# Exploring an antibody interface with the vacuolar ATPase F subunit

The target is the vacuolar H+-transporting two-sector ATPase F subunit from Synergistota.

Target sequence: MSSNVHKLRMAAVGDYESILPFQAVGAEPFFLSEGEQDKLRNLLLKFAREGYAVVFLLDTIFQEGKDLVAEINENYAVSIIPIPGVKGSTGVGVEAIRKSVEKAVGMDIFAVR

Starting antibody Fv, numbered sequentially along each chain: VH: QVQLQESGPGLVKPSETLSLTCTVSGFSVTEQNLHWVRQAPGKGLEWLGVIDPKGNTKYNTPFTSRLTISVDTSKNQFSLKLSSVTAADTAVYYCAREFSFYIDHWGQGTLVTVSS VL: EIVLTQSPDFQSVTPKEKVTITCRASQSVDFVVHWYQQKPDQSPKLLIKHAFMLASGIPSRFSGSGSGTDFTLTINSLEAEDAATYYCQQDVDGRVTFGQGTKLEIK

Computed backbone of the complex, before any changes:
């Protein structure tokens, strides 16, 4: 019985520019603006129900949904992680993002149970 | 600890205005959406309306002409007025708090009877 | 606007049995269905939020499922204290409706 590590689903939620690097390393993109609380609620519930491993959520949108995010992180396997917007990123490469994603995915797998 | 408590007259005459107050503690009326729900004896739950932290209201369609929900921030209370009542308005009235898109706390309920 | 229809209206059940209550919405409500328990002469109590999330302090024998228009509340091993009326509720667009209720009695 082998469980392959590449069954893990990842999502990135936010504006196009901020999530593009995460899309490049395999996260499914979900475009969302601040203030779209009904859409945010539905996406977060989808990720929890469908068993996503990691959700990269733009920090300003993370704050808007912090209560639901906390409940999901506490009670479900998915890890919802805030990410900064584009303006703070200089020289960020695909390899640096890839290493950060691998570390987060590895931690979640080893933290199961 | 979050608590809600309804208060007001238990008996109201037909055609008059039913007036209830909900006193809350453990949170501020300016923090959460606040609901009124009623339940006629032996019947199910019927939503009346909601008021948000900014004072905007939404009312269940049959009540839009008769219902007013308001807030008094200085007393940490919100209230319900239902005009032109009939025997059909006899019910237990609950106030309730919404948290994160669901009602998480209910008051004890107060029975209001509409009778001559 | 959105009507929630529960089934059954009434059910008499034996302790330790599995009980299933359904709630059907007249139009899609995504995951925005919540379940409440009301015991005689008591206020409603939240059981399940957002179709499938167990509320704090609620025993694990309760579970919820569904999305869109068809939702289910399940009690896996009924206990005598579960005799109550159960309501589903939706709040799409901030307008709330309740189902008509399902009354469970314990044999």

All structures and binding effects described here are predicted by computation, and none has been measured.

## 1. What happens with VL Asp30 to Gln, Phe31 to Glu and Val32 to His together?

Prediction: The three CDR-L1 substitutions boost predicted binding, and this mutant becomes the parent, the design on which the next substitutions are made.

VL Val32 simply rests against target Arg41. His32 keeps that contact, reaches target Asp38 and hydrogen-bonds to Arg41 and Asn42. VL Gln30 preserves the hydrogen bond to target Asn42, though with less packing. VL Glu31 trades the phenyl ring's contacts with target Leu45 and Arg49 for a salt bridge to Arg49, and the backbone of VL Gly66 loses its hydrogen bond to that arginine. Histidine's polar ring looks well suited to its neighbors, but no single substitution can take the credit.

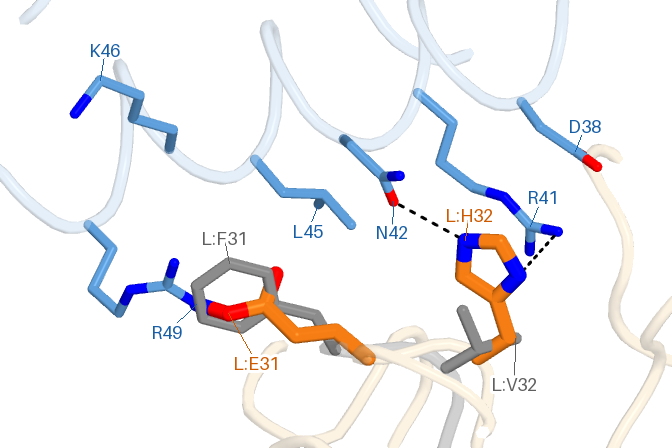
VL Val32 to His and Phe31 to Glu, with old side chains in gray, new ones in orange, and target Asp38, Arg41, Asn42, Leu45, Lys46 and Arg49 in blue. Only one of the repeated predictions is pictured each time, with dashes for its possible hydrogen bonds; some don't hold up in repeat predictions, and the text doesn't count them.

## 2. What does VL Lys49 to Asp do?

Prediction: With Asp at VL 49, predicted affinity is far lower, so the parent stays.

VL Lys49 is a framework residue, yet it forms a salt bridge with Glu71 on a target helix. The mutant has no reliably modelled binding position. A likely reason is that Asp both removes the bridge and brings a negative charge toward an acidic side chain.

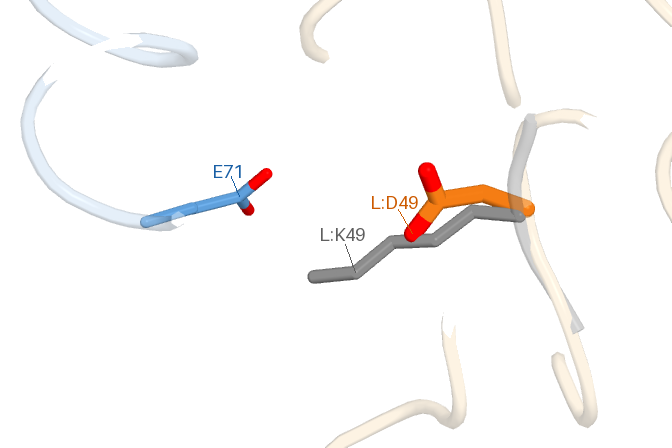
VL Lys49 to Asp, overlaid on the parent's pose, with target Glu71.

## 3. How does VL Lys49 to Phe fare?

Prediction: Phe at this position is predicted to diminish binding sharply, and Lys is retained.

Again the model cannot place the antibody with any certainty. Phenylalanine is neutral, so charge repulsion cannot explain both results. What Asp and Phe share is that neither can form a salt bridge with target Glu71.

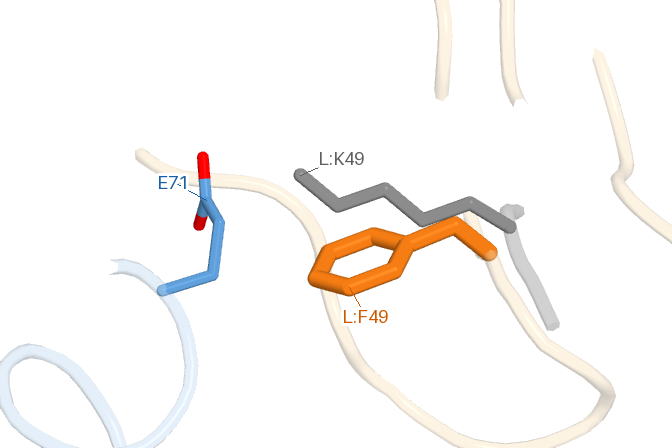
VL Lys49 to Phe beside target Glu71.

## 4. What is the effect of VH Ser100 to Leu?

Prediction: Predicted affinity is lower for the Leu mutant, which is set aside.

VH Ser100, in CDR-H3, only grazes target Leu68. A larger hydrophobic side chain might in principle extend that contact, but the mutant's modelled complex is too uncertain to show where Leu goes. The site may lack room or prefer a polar group; the contacts do not settle it.

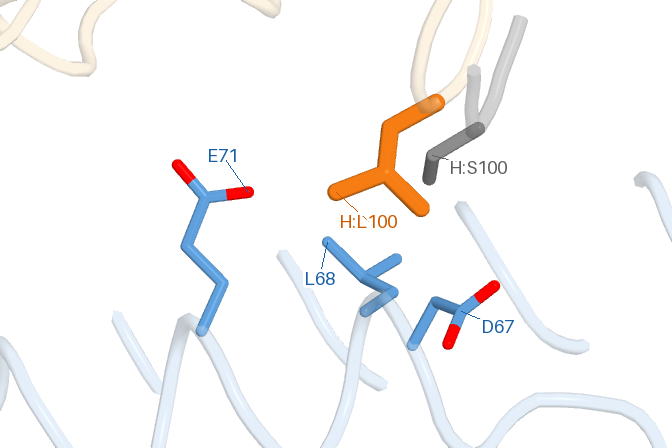
VH Ser100 to Leu with target Asp67, Leu68 and Glu71.

## 5. What comes of VL Glu31 to Phe?

Prediction: Returning VL 31 to Phe gives higher predicted affinity, and this mutant is the new parent.

The salt bridge to target Arg49 goes, and the ring lies against target Leu45, Lys46 and Arg49. The VL Gly66 backbone also regains its hydrogen bond to that arginine. Lysine and arginine carry their charges on long hydrocarbon stems, which probably join the leucine in making a good surface for a ring. In hindsight, the first mutant seems to have improved despite its Glu.

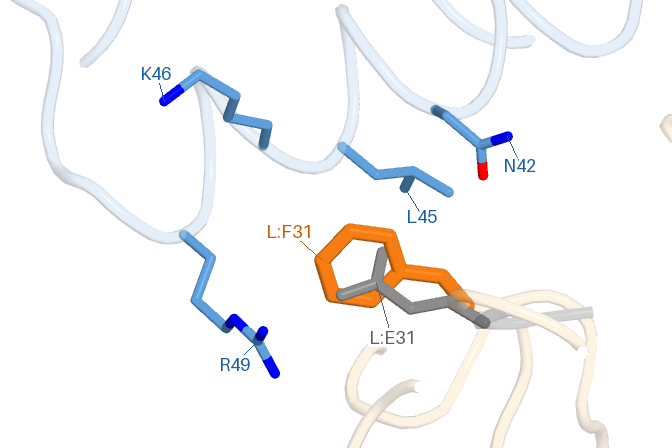
VL Glu31 to Phe among target Asn42, Leu45, Lys46 and Arg49.

## 6. How does VL Gln30 to Asp compare?

Prediction: Asp at VL 30 leaves predicted affinity about the same, and the parent keeps Gln.

Both side chains sit against target Asn42 and hydrogen-bond to it. An asparagine amide can pair with either a carboxylate or another amide, which may be why the differences in length and charge matter so little.

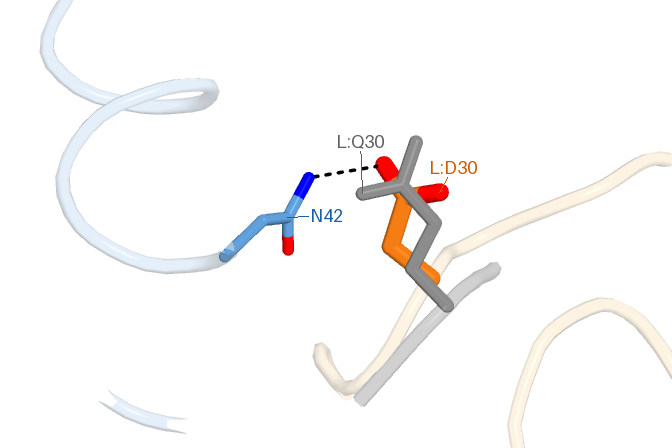
VL Gln30 to Asp next to target Asn42.

## 7. What do VH Phe101 to Tyr, VH Tyr102 to His and VL Phe52 to Leu do together?

Prediction: This trio is predicted to diminish binding greatly, and none of it is carried forward.

In the parent, VH Phe101 leans on target Arg41, VH Tyr102 hydrogen-bonds to target Glu71, and VL Phe52 covers target Leu45, Arg49 and Tyr76. The mutant yields no trustworthy arrangement to compare with these. With three aromatic residues altered at once, the loss cannot be assigned to any one of them.

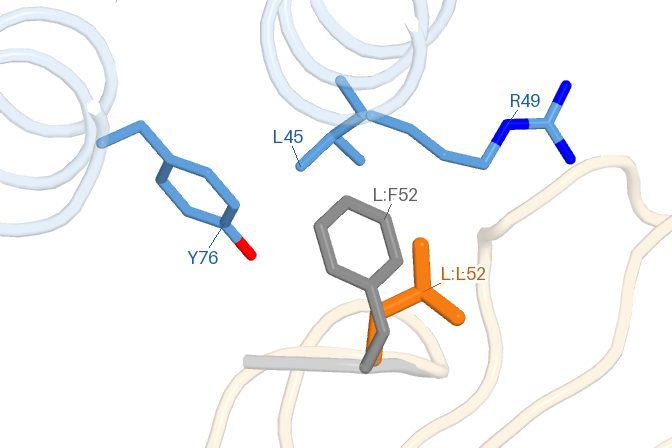
VL Phe52 to Leu with target Leu45, Arg49 and Tyr76.

## 8. What follows from VL His50 to Trp?

Prediction: The Trp mutant has lower predicted affinity, so His stays.

VL His50, in CDR-L2, nestles against target Leu45 and Leu68, whereas Trp contacts Leu45 and Arg41. Other interactions disappear as well: VH Phe99 leaves target Asp67, VH Tyr102 loses its hydrogen bond to target Glu71, and VL His32 no longer packs against target Arg41. The pattern suggests that the bulky indole shifts the fit across both antibody chains.

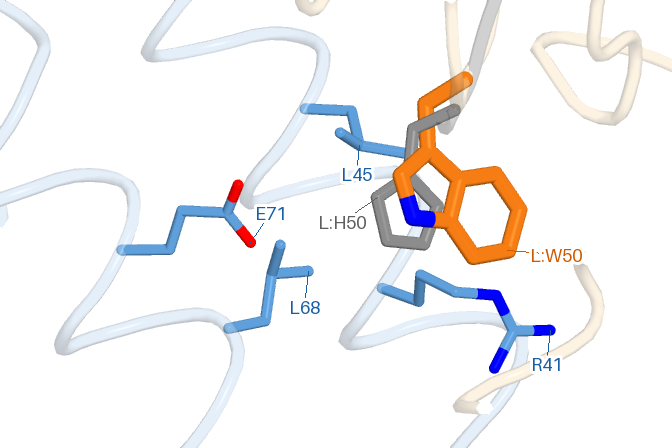
VL His50 to Trp amid target Arg41, Leu45, Leu68 and Glu71.

## 9. What about VH Phe101 to Tyr with VL Phe31 to Val and VL His32 to Val?

Prediction: Together these substitutions make little difference to predicted affinity, and the parent is unchanged.

VL Val31 has no lasting contact with the target, and VL Val32 touches target Arg41 and Leu45 without histidine's hydrogen bonds. Meanwhile, VH Tyr101 extends beyond target Arg41 to Leu68 and Gln37, hydrogen-bonding to the latter. VH Ser100 gains contact with target Asp67 and a hydrogen bond to the Leu68 backbone, while VL Gln30 shifts its packing from target Asn42 to Lys39. Gains in VH may offset losses in VL, though this mutant cannot separate them.

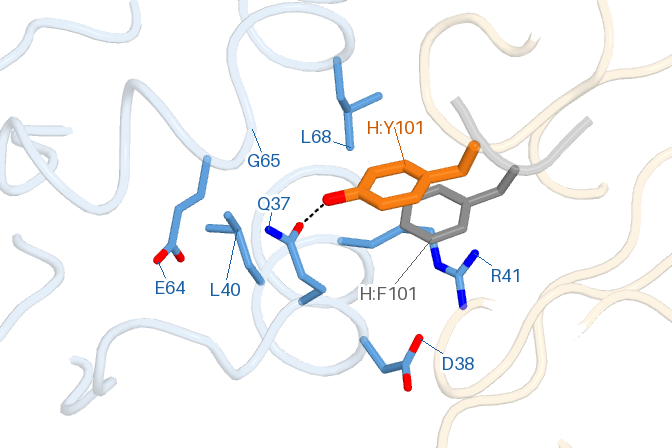
VH Phe101 to Tyr with surrounding target residues, including Gln37, Arg41 and Leu68.

## 10. How does VL Lys49 to Tyr affect binding?

Prediction: Predicted affinity is much lower with Tyr, and the parent holds on to Lys.

No dependable complex emerges for this mutant. A tyrosine hydroxyl can hydrogen-bond to a carboxylate, but that apparently does not replace the salt bridge to target Glu71. Asp, Phe and Tyr all point to the value of a positive charge on a long, flexible side chain here.

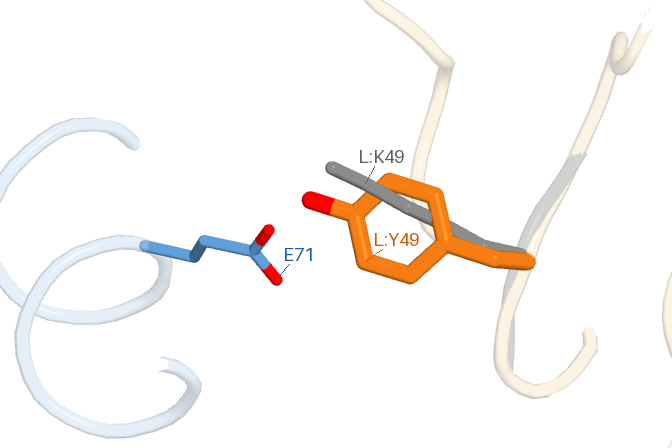
VL Lys49 to Tyr, superimposed on the parent's pose, near target Glu71.

## 11. What does VL Asp93 to Lys do?

Prediction: Reversing the charge at VL 93 leaves predicted binding essentially level, and Asp remains.

VL Asp93, in CDR-L3, lies close to the similarly charged target Asp38. Lys removes that pairing but hardly reaches the target residue. Perhaps water screens the original repulsion, leaving little to gain unless a firm new contact forms.

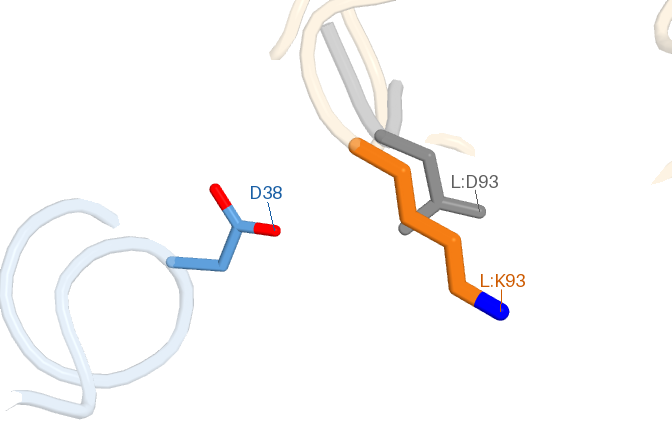
VL Asp93 to Lys alongside target Asp38.

## 12. What is the effect of VL Asp91 to Asn?

Prediction: Asn at VL 91 is predicted to diminish binding severely and is not adopted.

VL Asp91, also in CDR-L3, makes a salt bridge with target Arg41. Asn is nearly the same size and shape but neutral, and with it the antibody's placement becomes uncertain. The charge is therefore the likely requirement. Two aspartates in the same loop can play very different roles.

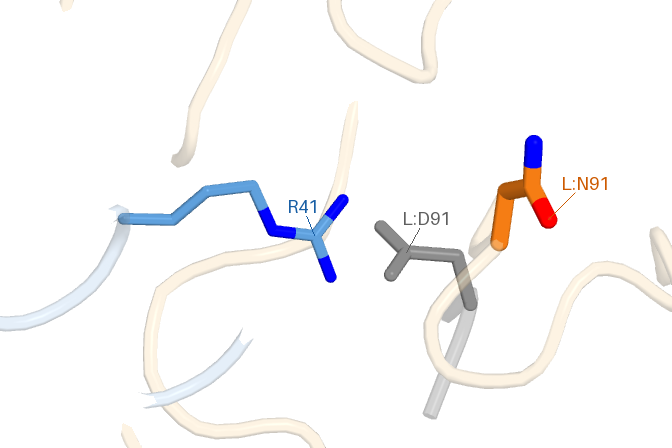
VL Asp91 to Asn with target Arg41.

## 13. How does VL Phe52 to Val fare?

Prediction: Val at VL 52 gives far lower predicted affinity, so Phe is kept.

The CDR-L2 ring spans target Leu45 and Arg49 on a helix and Tyr76 on a loop. Val makes no persistent contact, presumably because it is too short, and the VL Gly66 hydrogen bond to target Arg49 is lost too. New contacts elsewhere do not compensate: VH Ser100 with target Asp67, VL Lys49 packing against target Glu71, and a VL Asp93 backbone hydrogen bond to target Asp38. The result makes Leu a plausible contributor to the drop in mutant 7.

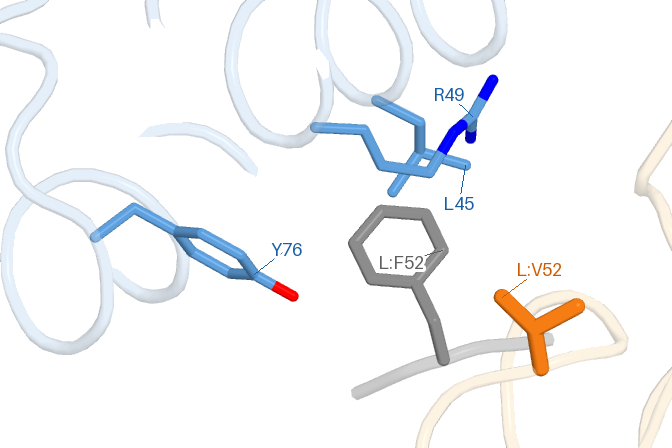
VL Phe52 to Val beside target Leu45, Arg49 and Tyr76.

## 14. What happens with VH Phe101 to Trp?

Prediction: Trp at VH 101 is predicted to boost binding, and the mutant takes over as parent.

Phe rests on target Arg41, and Trp holds that contact while also reaching target Leu68. The larger ring probably buries more nonpolar surface between the two. Tyr reaches the same leucine in mutant 9, where the accompanying substitutions obscure its own effect.

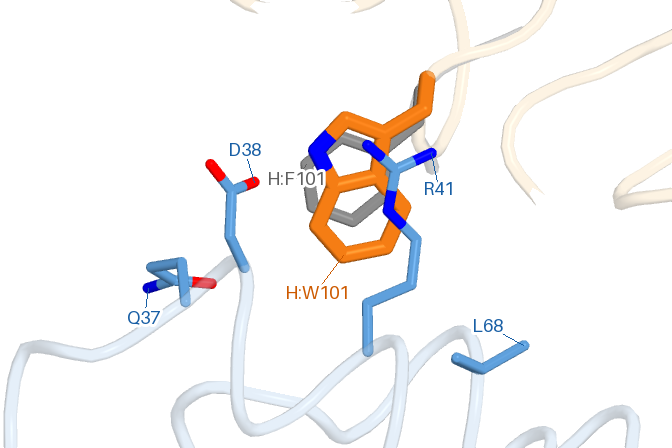
VH Phe101 to Trp with target Gln37, Asp38, Arg41 and Leu68.

## 15. What comes of VL His50 to Gln?

Prediction: Far lower predicted affinity follows from Gln at VL 50, and the parent stands.

In this parent, VL His50 lies against target Leu45. Gln offers similar hydrogen-bonding groups but no ring, and its complex is too poorly defined to inspect. Taken with the Trp result, this suggests a site suited to a compact, flat ring.

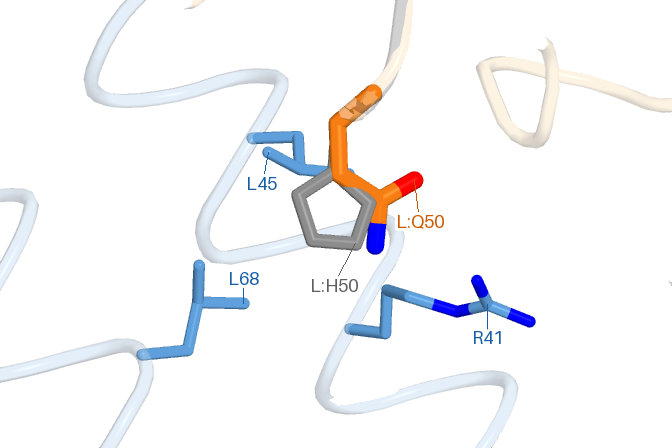
VL His50 to Gln, placed on the parent's pose, with target Arg41, Leu45 and Leu68.

## 16. How does VL Gln30 to Tyr compare?

Prediction: Predicted affinity is higher with Tyr at VL 30, and the substitution is kept.

Tyr gives up the hydrogen bond to target Asn42 and lies across both Asn42 and Asp38. Its neighbors also engage more closely: VL Phe31 meets target Asn42, and VL His32 touches target Asp38 and hydrogen-bonds to its backbone. The broader CDR-L1 contact appears to outweigh what is lost, including the VL Gly66 hydrogen bond to target Arg49.

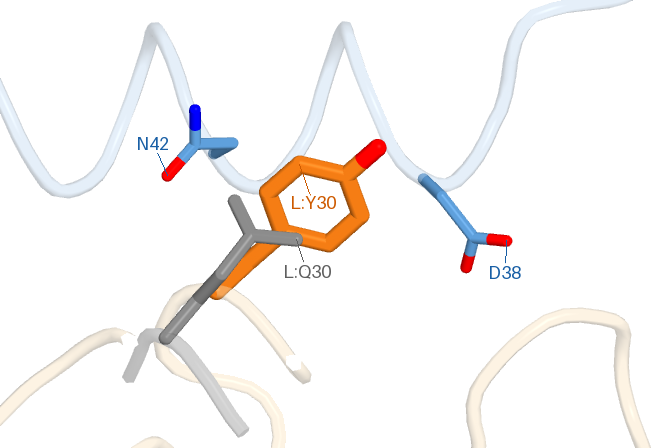
VL Gln30 to Tyr next to target Asp38 and Asn42.

## What this target wants from a binder

Mutant 16 is the best design overall, with a confidently modelled interface and far higher predicted affinity than the start. Its net substitutions are VH Phe101 to Trp, VL Asp30 to Tyr and VL Val32 to His.

Final sequence: VH: QVQLQESGPGLVKPSETLSLTCTVSGFSVTEQNLHWVRQAPGKGLEWLGVIDPKGNTKYNTPFTSRLTISVDTSKNQFSLKLSSVTAADTAVYYCAREFSWYIDHWGQGTLVTVSS VL: EIVLTQSPDFQSVTPKEKVTITCRASQSVYFHVHWYQQKPDQSPKLLIKHAFMLASGIPSRFSGSGSGTDFTLTINSLEAEDAATYYCQQDVDGRVTFGQGTKLEIK

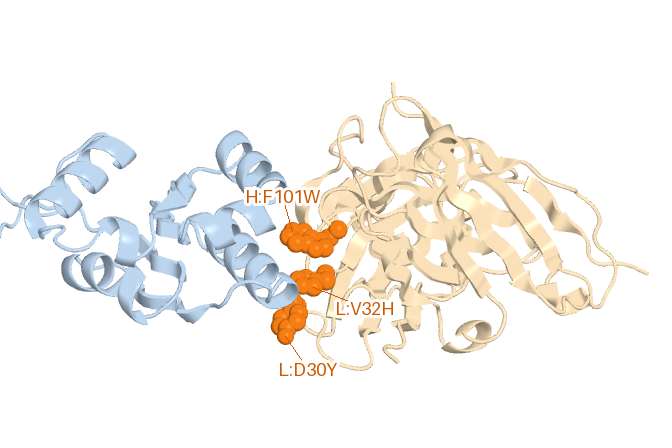
The final complex, with the target in pale blue, the antibody in pale orange and side chains that differ from the start as orange spheres.

The predictions favor charged anchors on the antibody: VL Lys49 opposite target Glu71, and VL Asp91 opposite target Arg41. Around these they favor aromatic rings. VL Phe31 and Phe52 cover target Leu45 and Arg49, VH Trp101 spans target Gln37, Arg41 and Leu68, and VL Tyr30 lies over target Asp38 and Asn42. Compact His is the best residue tried at VL 50. His also supplies hydrogen bonds at VL 32, although its benefit is never isolated.

The same predictions argue against removing either anchor's charge, shrinking VL Phe52, replacing VL His50 with Trp or Gln, or putting Leu at VH 100. They also caution against matching every target charge with its opposite: Lys at VL 93 brings no clear gain, and at VL 31 a well-packed ring is preferred to a salt bridge.